# Learning a VapC surface one swap at a time

The target is Ribonuclease VapC, and the binder is a 94-residue minibinder.

Target sequence: MRVILDTNVLLAALISPHGPPDMIYRAWRAARFELLTSAAQLDELRRVSRYPKLKTLLPAHRIGAMVNNMQRTIVLDVLPPLPEGVEANDPNDAFLLAMAMTGDADYLVTGDRRAGLLQRGHVGRTRIVTPAKFCAEAL

Starting binder sequence: MKKEMLEKLKKIFKKLAKKIAGNKKLIELLEIFLEVAEDNDKFDEDEKKFIRLVQDTINISIEDSTDPEEKKLFKEFLKAADELVDYVIRKQKQ

Predicted starting complex, target first:
């Protein structure tokens, strides 16, 4: 089972232990599924680790450990543009959809705010779900 | 107008802080949003990504809450936060 975790899910796992994001991250570390990431997503996590206002909340060593663990999984180097007819409301949504299609993901796990991602429900074979729904359905 | 929106958010935050007093990390995340919103009259592209990331992380962190009053206050906060961020972005295009 191949899974993409949105960056906000990964950060929530570090901030709010014992919730669905933390359970998902731990399930990955226990080899219950394969995580898909990309060079672009790893770079985004590194940028977050250097933002001064987050330093106390998200210490750089914790984000660095997460990035190191993710680098040893499936890392997508190149993300082709989305095919015609597959649109995203937001460039960050387009990036996640490109990862899902390129990596042939079973799941894309993301939050339920504002984005048309959850309303879309799927892209190709990839199901788009919240952290709580992923835990209930796949774990 | 921004000042009034920010004061509304601060009032909601004070109620939330009492409800979630044991969750120091989530309180800190809410404080980071307020600080970024107060300190910036404009958002460049990196700041837009950052503040949206903070909002999304707050929303995910409360997904499994079973307290209806807590959920109501977070929904109010996130709605007011959206309004403030949308206002700032809209104003900077003028």
């Amino acid at each position: 089972m191949r899974v993409i975790l949105d960056t906000n899910v990964l950060l929530a796992a570090l901030i709010s232990p014992h919730g669905p994001p933390d359970m998902i991250y731990r399930a990955w570390r226990a080899a219950r599924f394969e995580l898909l990431t990309s060079a672009a997503q790893l770079d985004e996590l590194r940028r977050v680790s250097r933002y001064p206002k987050l330093k106390t909340l998200l210490p750089a060593h914790r984000i660095g450990a997460m990035v190191n663990n993710m680098q040893r999984t499936i890392v997508l180097d190149v993300l082709p543009p989305l095919p015609e007819g597959v649109e995203a409301n937001d460039p960050n949504d387009a990036f996640l959809l490109a990862m899902a299609m390129t990596g042939d993901a079973d799941y894309l796990v993301t939050g339920d705010r504002r984005a048309g991602l959850l309303q879309r429900g799927h892209v190709g074979r990839t199901r788009i779900v919240t952290p709580a729904k992923f835990c209930a359905e796949a774990l | 107008m921004k000042k009034e929106m920010l004061e509304k958010l601060k009032k909601i935050f004070k109620k939330l802080a009492k409800k979630i007093a044991g969750n120091k990390k989530l309180i800190e995340l809410l404080e980071i949003f307020l600080e970024v919103a107060e300190d910036n009259d404009k958002f460049d592209e990196d700041e837009k990504k950052f503040i949206r990331l903070v909002q999304d992380t707050i929303n995910i962190s409360i997904e499994d809450s079973t307290d209806p009053e807590e959920k109501k206050l977070f929904k109010e906060f996130l709605k007011a936060a959206d309004e403030l961020v949308d206002y700032v972005i809209r104003k900077q295009k003028q």

Every structure and every outcome below is a computed estimate; no binding has been measured.

## Trial 1: Glu28Asn

Glu28Asn is predicted not to matter for binding, so the parent sequence stays as it is. Position 28 is on the binder's second helix, where Glu28 lies against the target's Leu57. Asn28 is shorter and makes only slight contact with target Thr56 and Leu57. Since little changes in the prediction, this spot probably contributes little through its side chain.

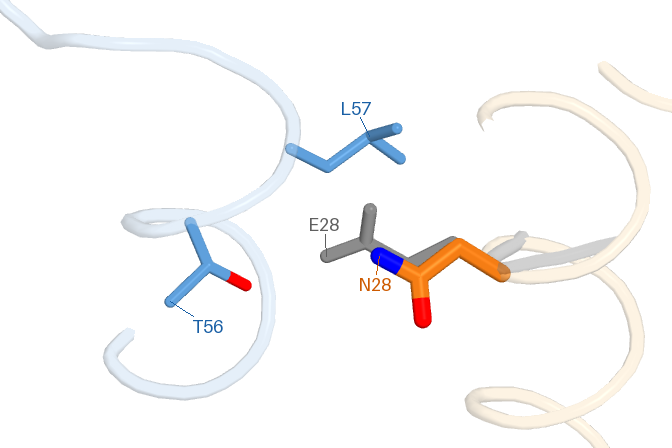
Glu28Asn in close-up, with the old side chain in gray, the new one in orange, and target residues Thr56 and Leu57 in blue. Only one of the repeated predictions is pictured each time, with dashes for its possible hydrogen bonds; some don't hold up in repeat predictions, and the text doesn't count them.

## Trial 2: Glu35Ile + Ile60Asp

Against the target, the Glu35Ile + Ile60Asp form is predicted to perform worse than the parent sequence, which is kept. On helix 2, Glu35 forms a salt bridge with target Lys53; Ile35 has no lasting contact there. On helix 3, Ile60 nestles among target Asn8, Val9, Ala12, Pro21 and Gly111, while Asp60 touches only Pro131. One swap gives up a charge pair and the other puts a charge in a largely greasy spot. Either could be to blame, and the trial can't separate them.

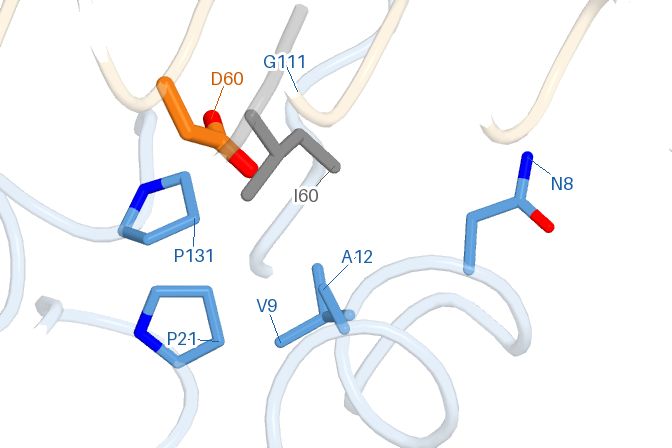
Ile60Asp in close-up, with target residues Asn8, Val9, Ala12, Pro21, Gly111 and Pro131.

## Trial 3: Asp39Glu

Relative to the parent sequence, Asp39Glu is predicted to make the interaction with the target much stronger, and it becomes part of the new parent. Position 39 is near the end of helix 2, facing target Lys53. Asp39 already has a salt bridge with that lysine, and Glu39, one carbon longer with the same charge, keeps it. The local contact therefore doesn't explain so large a gain. Elsewhere, the binder's Arg52 picks up salt bridges with target Asp90 and Asp112, which may contribute.

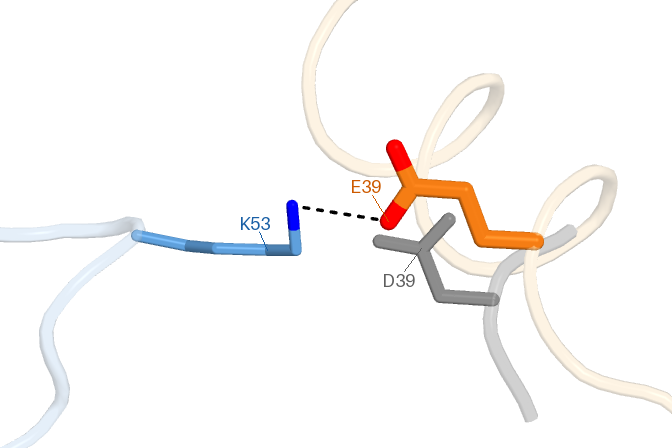
Asp39Glu in close-up, with target residue Lys53.

## Trial 4: Asn23Glu + Asp64Ala

The interface with the target after Asn23Glu + Asp64Ala is predicted to be more stable, and both swaps are carried forward. Asn23, in the loop before helix 2, only grazes target Ile15 and Ser16; Glu23 hydrogen-bonds to Ser16. On helix 3, Asp64 rests on target Pro20, and the smaller Ala64 still does. The new hydrogen bond may help, as may removing a charge beside a proline, but the two swaps were never tested apart.

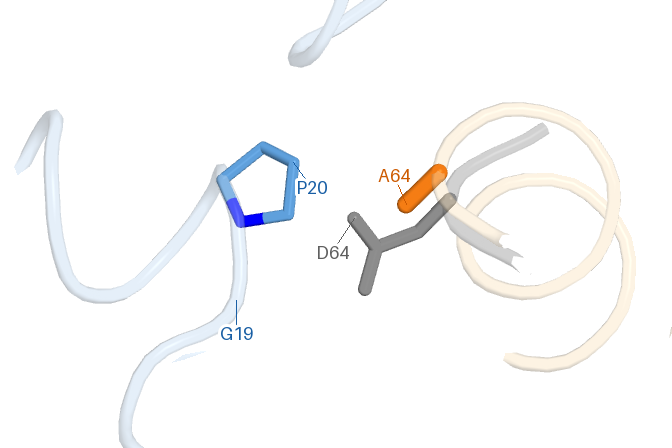
Asp64Ala in close-up, with target residues Gly19 and Pro20.

## Trial 5: Leu53Gln

For the Leu53Gln variant, binding to the target is predicted to deteriorate sharply, so the parent sequence is unchanged. Leu53, on helix 3, is buried against target Asn8, Leu11 and Ile15. Gln53 leaves all three and hydrogen-bonds to target Glu44 instead. The likely reason is polarity: an amide is a poor replacement for a greasy side chain among leucine and isoleucine.

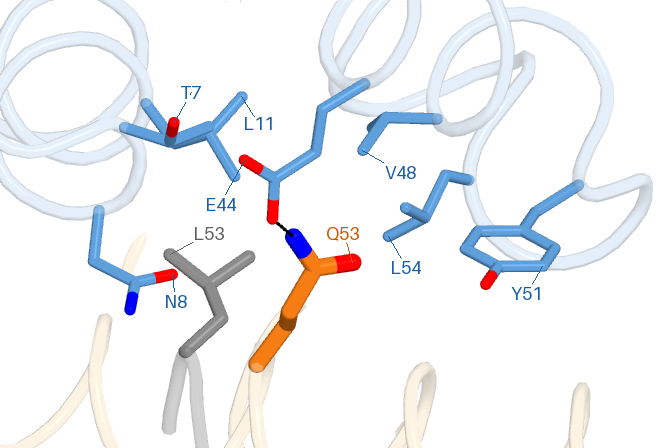
Leu53Gln in close-up, with target residues Thr7, Asn8, Leu11, Glu44, Val48, Tyr51 and Leu54.

## Trial 6: Glu28Leu

Glu28Leu is predicted to make no real difference to binding, and the parent sequence stands. This is the helix 2 position from the first trial, now given a greasy side chain. Both Glu28 and Leu28 lie against target Leu57. The added hydrophobicity seems to gain nothing, perhaps because the contact is so limited.

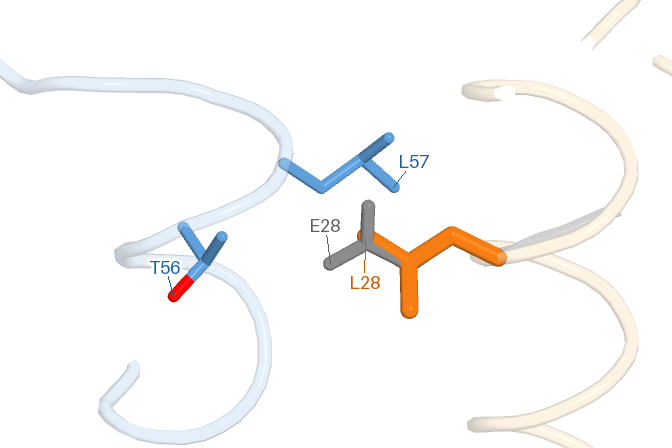
Glu28Leu in close-up, with target residues Thr56 and Leu57.

## Trial 7: Leu29Gln

Against the target, the Leu29Gln form is predicted to perform on a par with the parent sequence, which remains in place. Leu29, on helix 2, sits against target Ile15 and Leu57, and Gln29 holds both contacts. Glutamine is close to leucine in size, which may be why it is tolerated. Around it, the binder's Lys25 and Glu28 gain hydrogen bonds to target Leu57 and Thr56, while some greasy contacts are lost.

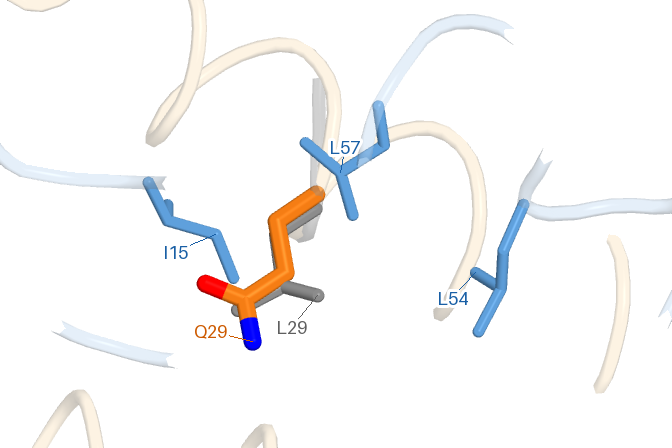
Leu29Gln in close-up, with target residues Ile15, Leu54 and Leu57.

## Trial 8: Glu39Asp

Relative to the parent sequence, Glu39Asp is predicted to make the interaction with the target neither stronger nor weaker, so Glu39 stays. This swap restores the original residue on helix 2. Asp39 loses the salt bridge with target Lys53, and the binder's Glu63 loses one with target Arg113, yet the prediction hardly moves. The contacts don't explain why this position mattered so much earlier and so little here.

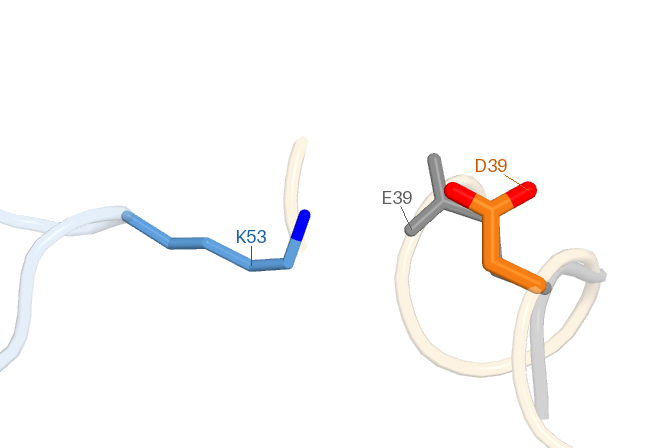
Glu39Asp in close-up, with target residue Lys53.

## Trial 9: Asn59Gly

The interface with the target after Asn59Gly is predicted to be about as stable as before, and the parent sequence is kept. Asn59, on helix 3, hydrogen-bonds to the backbone of target Gly111 and leans on Arg113. Gly59 has no side chain and keeps neither contact. Those interactions look dispensable, perhaps because they lie among stronger neighbors.

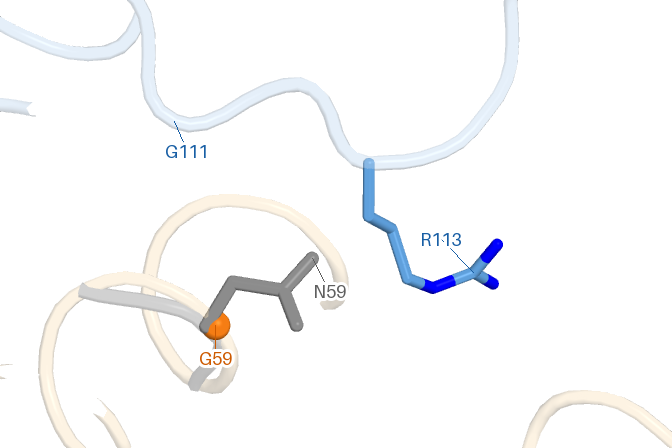
Asn59Gly in close-up, with target residues Gly111 and Arg113.

## Trial 10: Asp86Gln

For the Asp86Gln variant, binding to the target is predicted to persist essentially unchanged, and the parent sequence holds. Asp86, on helix 4, forms a salt bridge with target Arg114. The neutral Gln86 only brushes that arginine, and the binder's Asp82 loses its own bridge to it. Salt bridges at an exposed edge often add little, because water competes for the charges; that may be the case here.

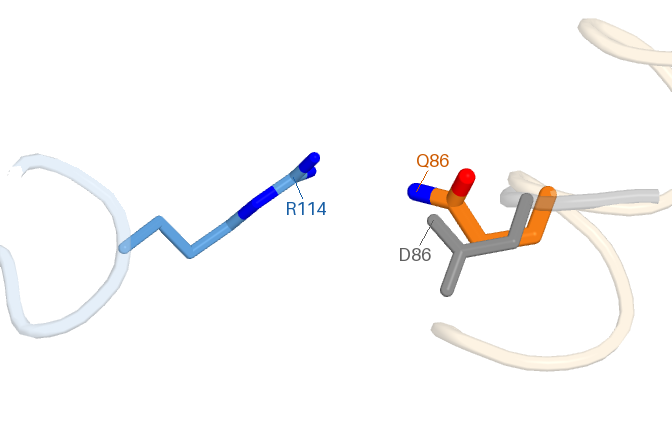
Asp86Gln in close-up, with target residue Arg114.

## Trial 11: Lys25Leu + Ile32Ala

Lys25Leu + Ile32Ala is predicted to hurt binding, so neither swap is kept. Both positions are on helix 2. Lys25 touches target Ile15 and Leu57 but sits near the like-charged Arg62; Leu25 keeps the contacts and removes the repulsion. Ile32 covers target Lys53 and Leu57, whereas the small Ala32 has only a faint contact with Lys53. Lost bulk at position 32 is the more likely cause, though the pair was not split.

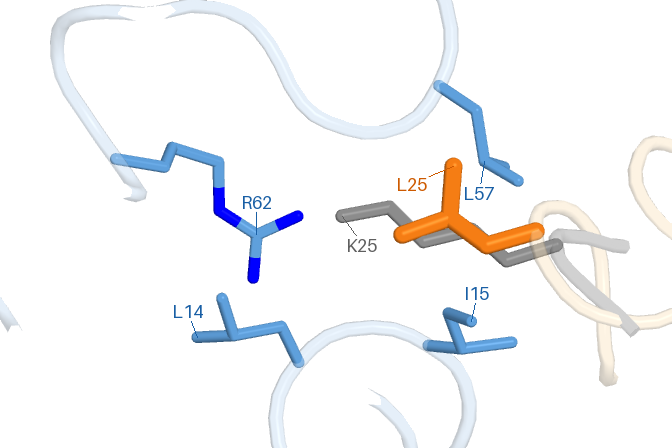
Lys25Leu in close-up, with target residues Leu14, Ile15, Leu57 and Arg62.

## Trial 12: Glu39Asp + Leu78Ile

Against the target, the Glu39Asp + Leu78Ile form is predicted to do about as well as the parent sequence, which is retained. Asp39 again loses the salt bridge with target Lys53. Leu78, on helix 4, has no lasting target contact in the parent, and neither does Ile78. Trading one greasy residue for another of similar size, away from the target, would be expected to change little.

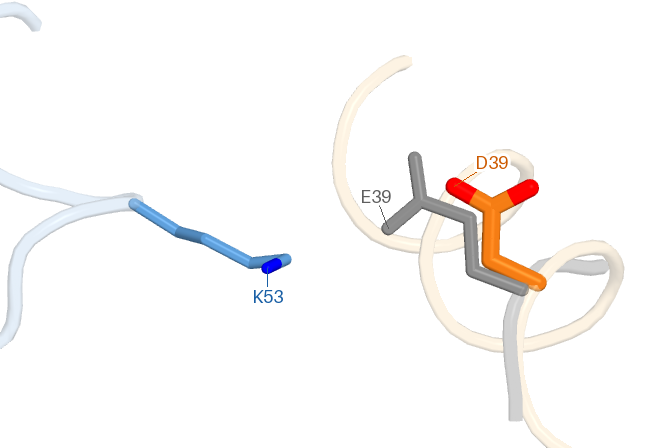
Glu39Asp in close-up, with target residue Lys53.

## Trial 13: Glu47Pro + Phe50Met

Relative to the parent sequence, Glu47Pro + Phe50Met is predicted to make the interaction with the target weaker, and both swaps are dropped. The two positions are on helix 3. Glu47 and Pro47 alike make only marginal contact with target Tyr51, and Phe50 and Met50 both sit on Tyr51 and Leu54. With the contacts preserved, the cause may be the loss of an aromatic ring or proline's poor fit within a helix; the trial doesn't say which.

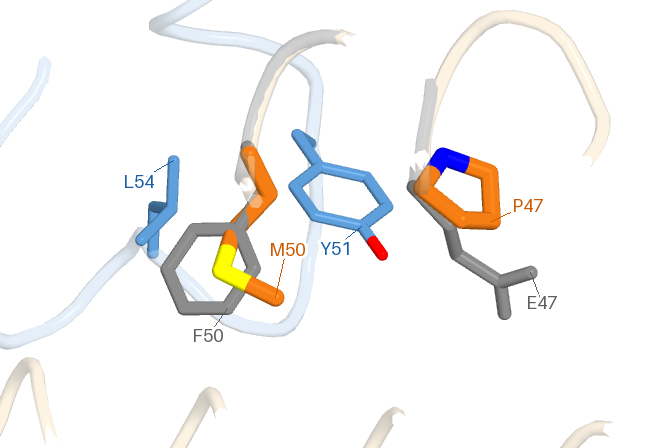
Glu47Pro and Phe50Met in close-up, with target residues Tyr51 and Leu54.

## Trial 14: Leu29Val + Leu53Gln

The interface with the target after Leu29Val + Leu53Gln is predicted to be far less stable, so the parent sequence stays. Val29 keeps Leu29's contacts with target Ile15 and Leu57. Gln53 stays near target Asn8 and Leu11, hydrogen-bonding to the backbone of Asn8, but loses Ile15. Leu53Gln alone gave a similarly large drop, so polarity at position 53 is again the likely problem.

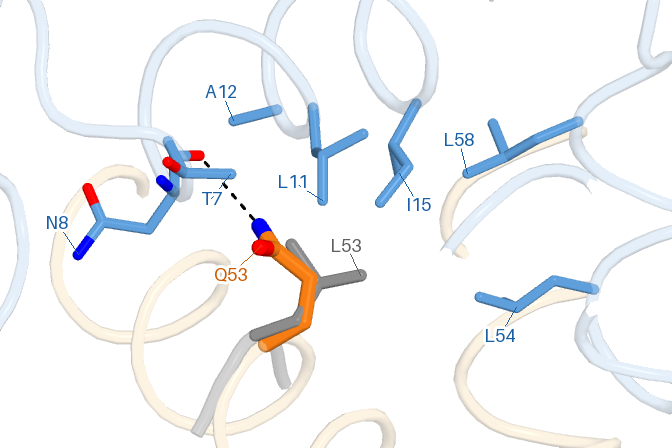
Leu53Gln in close-up, with target residues Thr7, Asn8, Leu11, Ala12, Ile15, Leu54 and Leu58.

## Trial 15: Glu47Leu

For the Glu47Leu variant, binding to the target is predicted to deteriorate, and Glu47 is kept. Glu47, on helix 3, only grazes target Tyr51, and Leu47 finds no lasting partner. Nearby, the binder's Phe50 loses its own contact with Tyr51. That loss of aromatic contact may explain the drop.

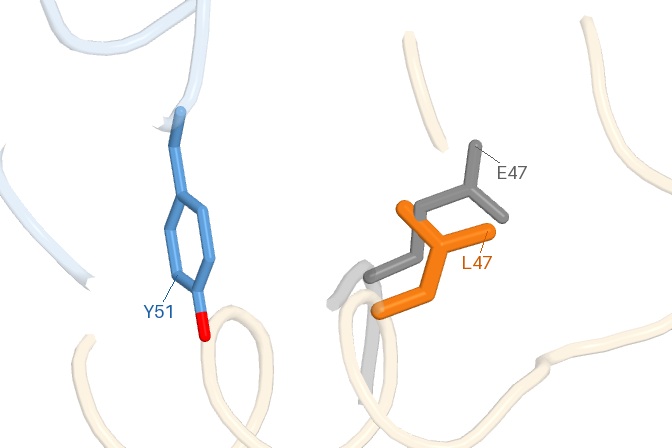
Glu47Leu in close-up, with target residue Tyr51.

## Trial 16: Asp56Tyr

Asp56Tyr is predicted to hurt binding badly, and the parent sequence is unchanged. Asp56, on helix 3, hydrogen-bonds to target Asn8 and fits against Gly111 and Asp112, despite like charges on Asp6 and Asp112. Tyr56 hydrogen-bonds to Asp6 instead and loses contact with Gly111 and Asp112. The ring is probably too large for a place that suits a small, polar side chain.

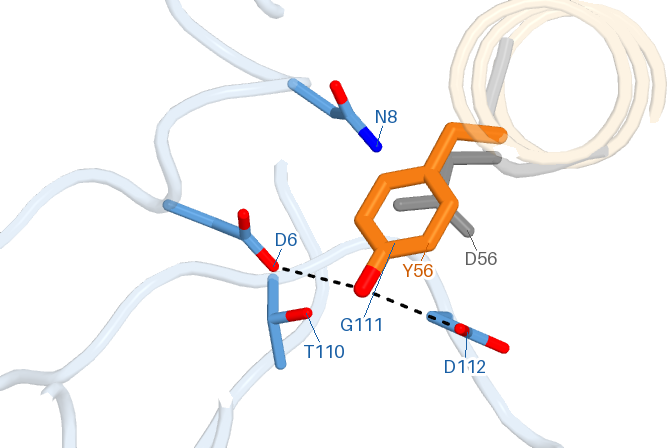
Asp56Tyr in close-up, with target residues Asp6, Asn8, Thr110, Gly111 and Asp112.

## Trial 17: Asp56Met

Against the target, the Asp56Met form is predicted to perform worse than the parent sequence, so Asp56 remains. Met56 still touches target Asn8, Gly111 and Asp112, adds Asp6, and removes the like-charge clash. What it can't do is replace the hydrogen bond to Asn8. Tyr56 lost that bond too, which makes it a plausible shared reason.

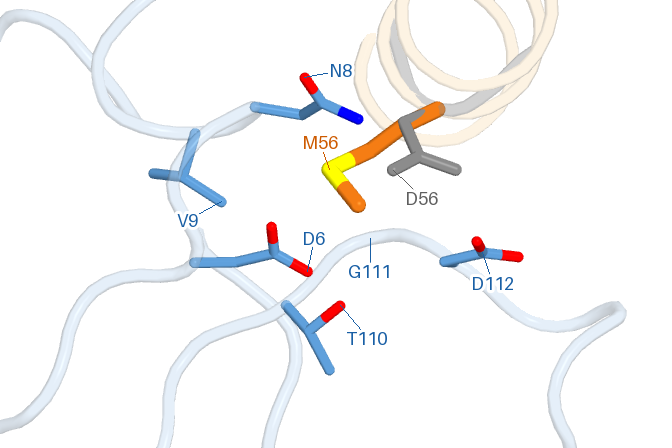
Asp56Met in close-up, with target residues Asp6, Asn8, Val9, Thr110, Gly111 and Asp112.

## Trial 18: Leu53Tyr + Glu63Asp

Relative to the parent sequence, Leu53Tyr + Glu63Asp is predicted to make the interaction with the target weaker, and neither swap is kept. Both are on helix 3. Tyr53 retains Leu53's contacts with target Asn8, Leu11 and Ile15 and adds a hydrogen bond to the backbone of Leu11. The shorter Asp63 keeps its hydrogen bond to target Thr130 but loses Arg113 and Ala132. Tyrosine's bulk or aspartate's shorter reach could be responsible.

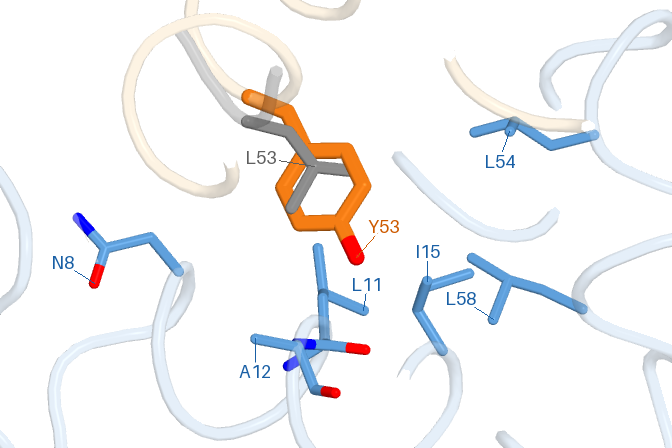
Leu53Tyr in close-up, with target residues Asn8, Leu11, Ala12, Ile15, Leu54 and Leu58.

## The design that comes out ahead

The best design carries Asn23Glu, Asp39Glu and Asp64Ala, and is predicted to bind far better than the starting sequence.

Final binder sequence: MKKEMLEKLKKIFKKLAKKIAGEKKLIELLEIFLEVAEENDKFDEDEKKFIRLVQDTINISIEASTDPEEKKLFKEFLKAADELVDYVIRKQKQ

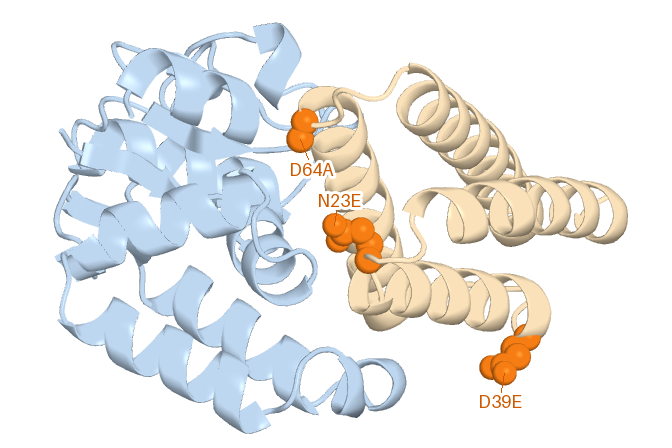
The whole final complex, with the target in pale blue, the binder in pale orange, and the side chains that differ from the start as orange spheres.

## What this target wants from a binder

The predictions favor a greasy center on helix 3. Position 53 is the clearest case: leucine fits against target Asn8, Leu11 and Ile15, and glutamine is costly there. Tyrosine also came with a loss, though alongside another swap. Keeping Ile32, Phe50 and Ile60 looks sensible too, but each was changed only together with another residue.

Next to that center, position 56 favors aspartate, which hydrogen-bonds to target Asn8. Neither a large aromatic nor a flexible greasy side chain makes up for it. At position 47, glutamate is the safer choice: leucine does worse, and proline did too in a paired trial.

The target's basic residues, Lys53, Arg113 and Arg114, attract acids, but not every salt bridge counts. Glutamate at 39 brought a large predicted gain at first, yet returning to aspartate later cost nothing. Losing the Asp86 bridge was also tolerated. Positions 28, 29 and 59 accept quite different side chains, so they offer room to adjust other properties. Glu23 and Ala64 are worth keeping as a pair, since their separate effects are unknown.

Above all, the predictions advise against polar groups at 53 and against giving up the small acid at 56.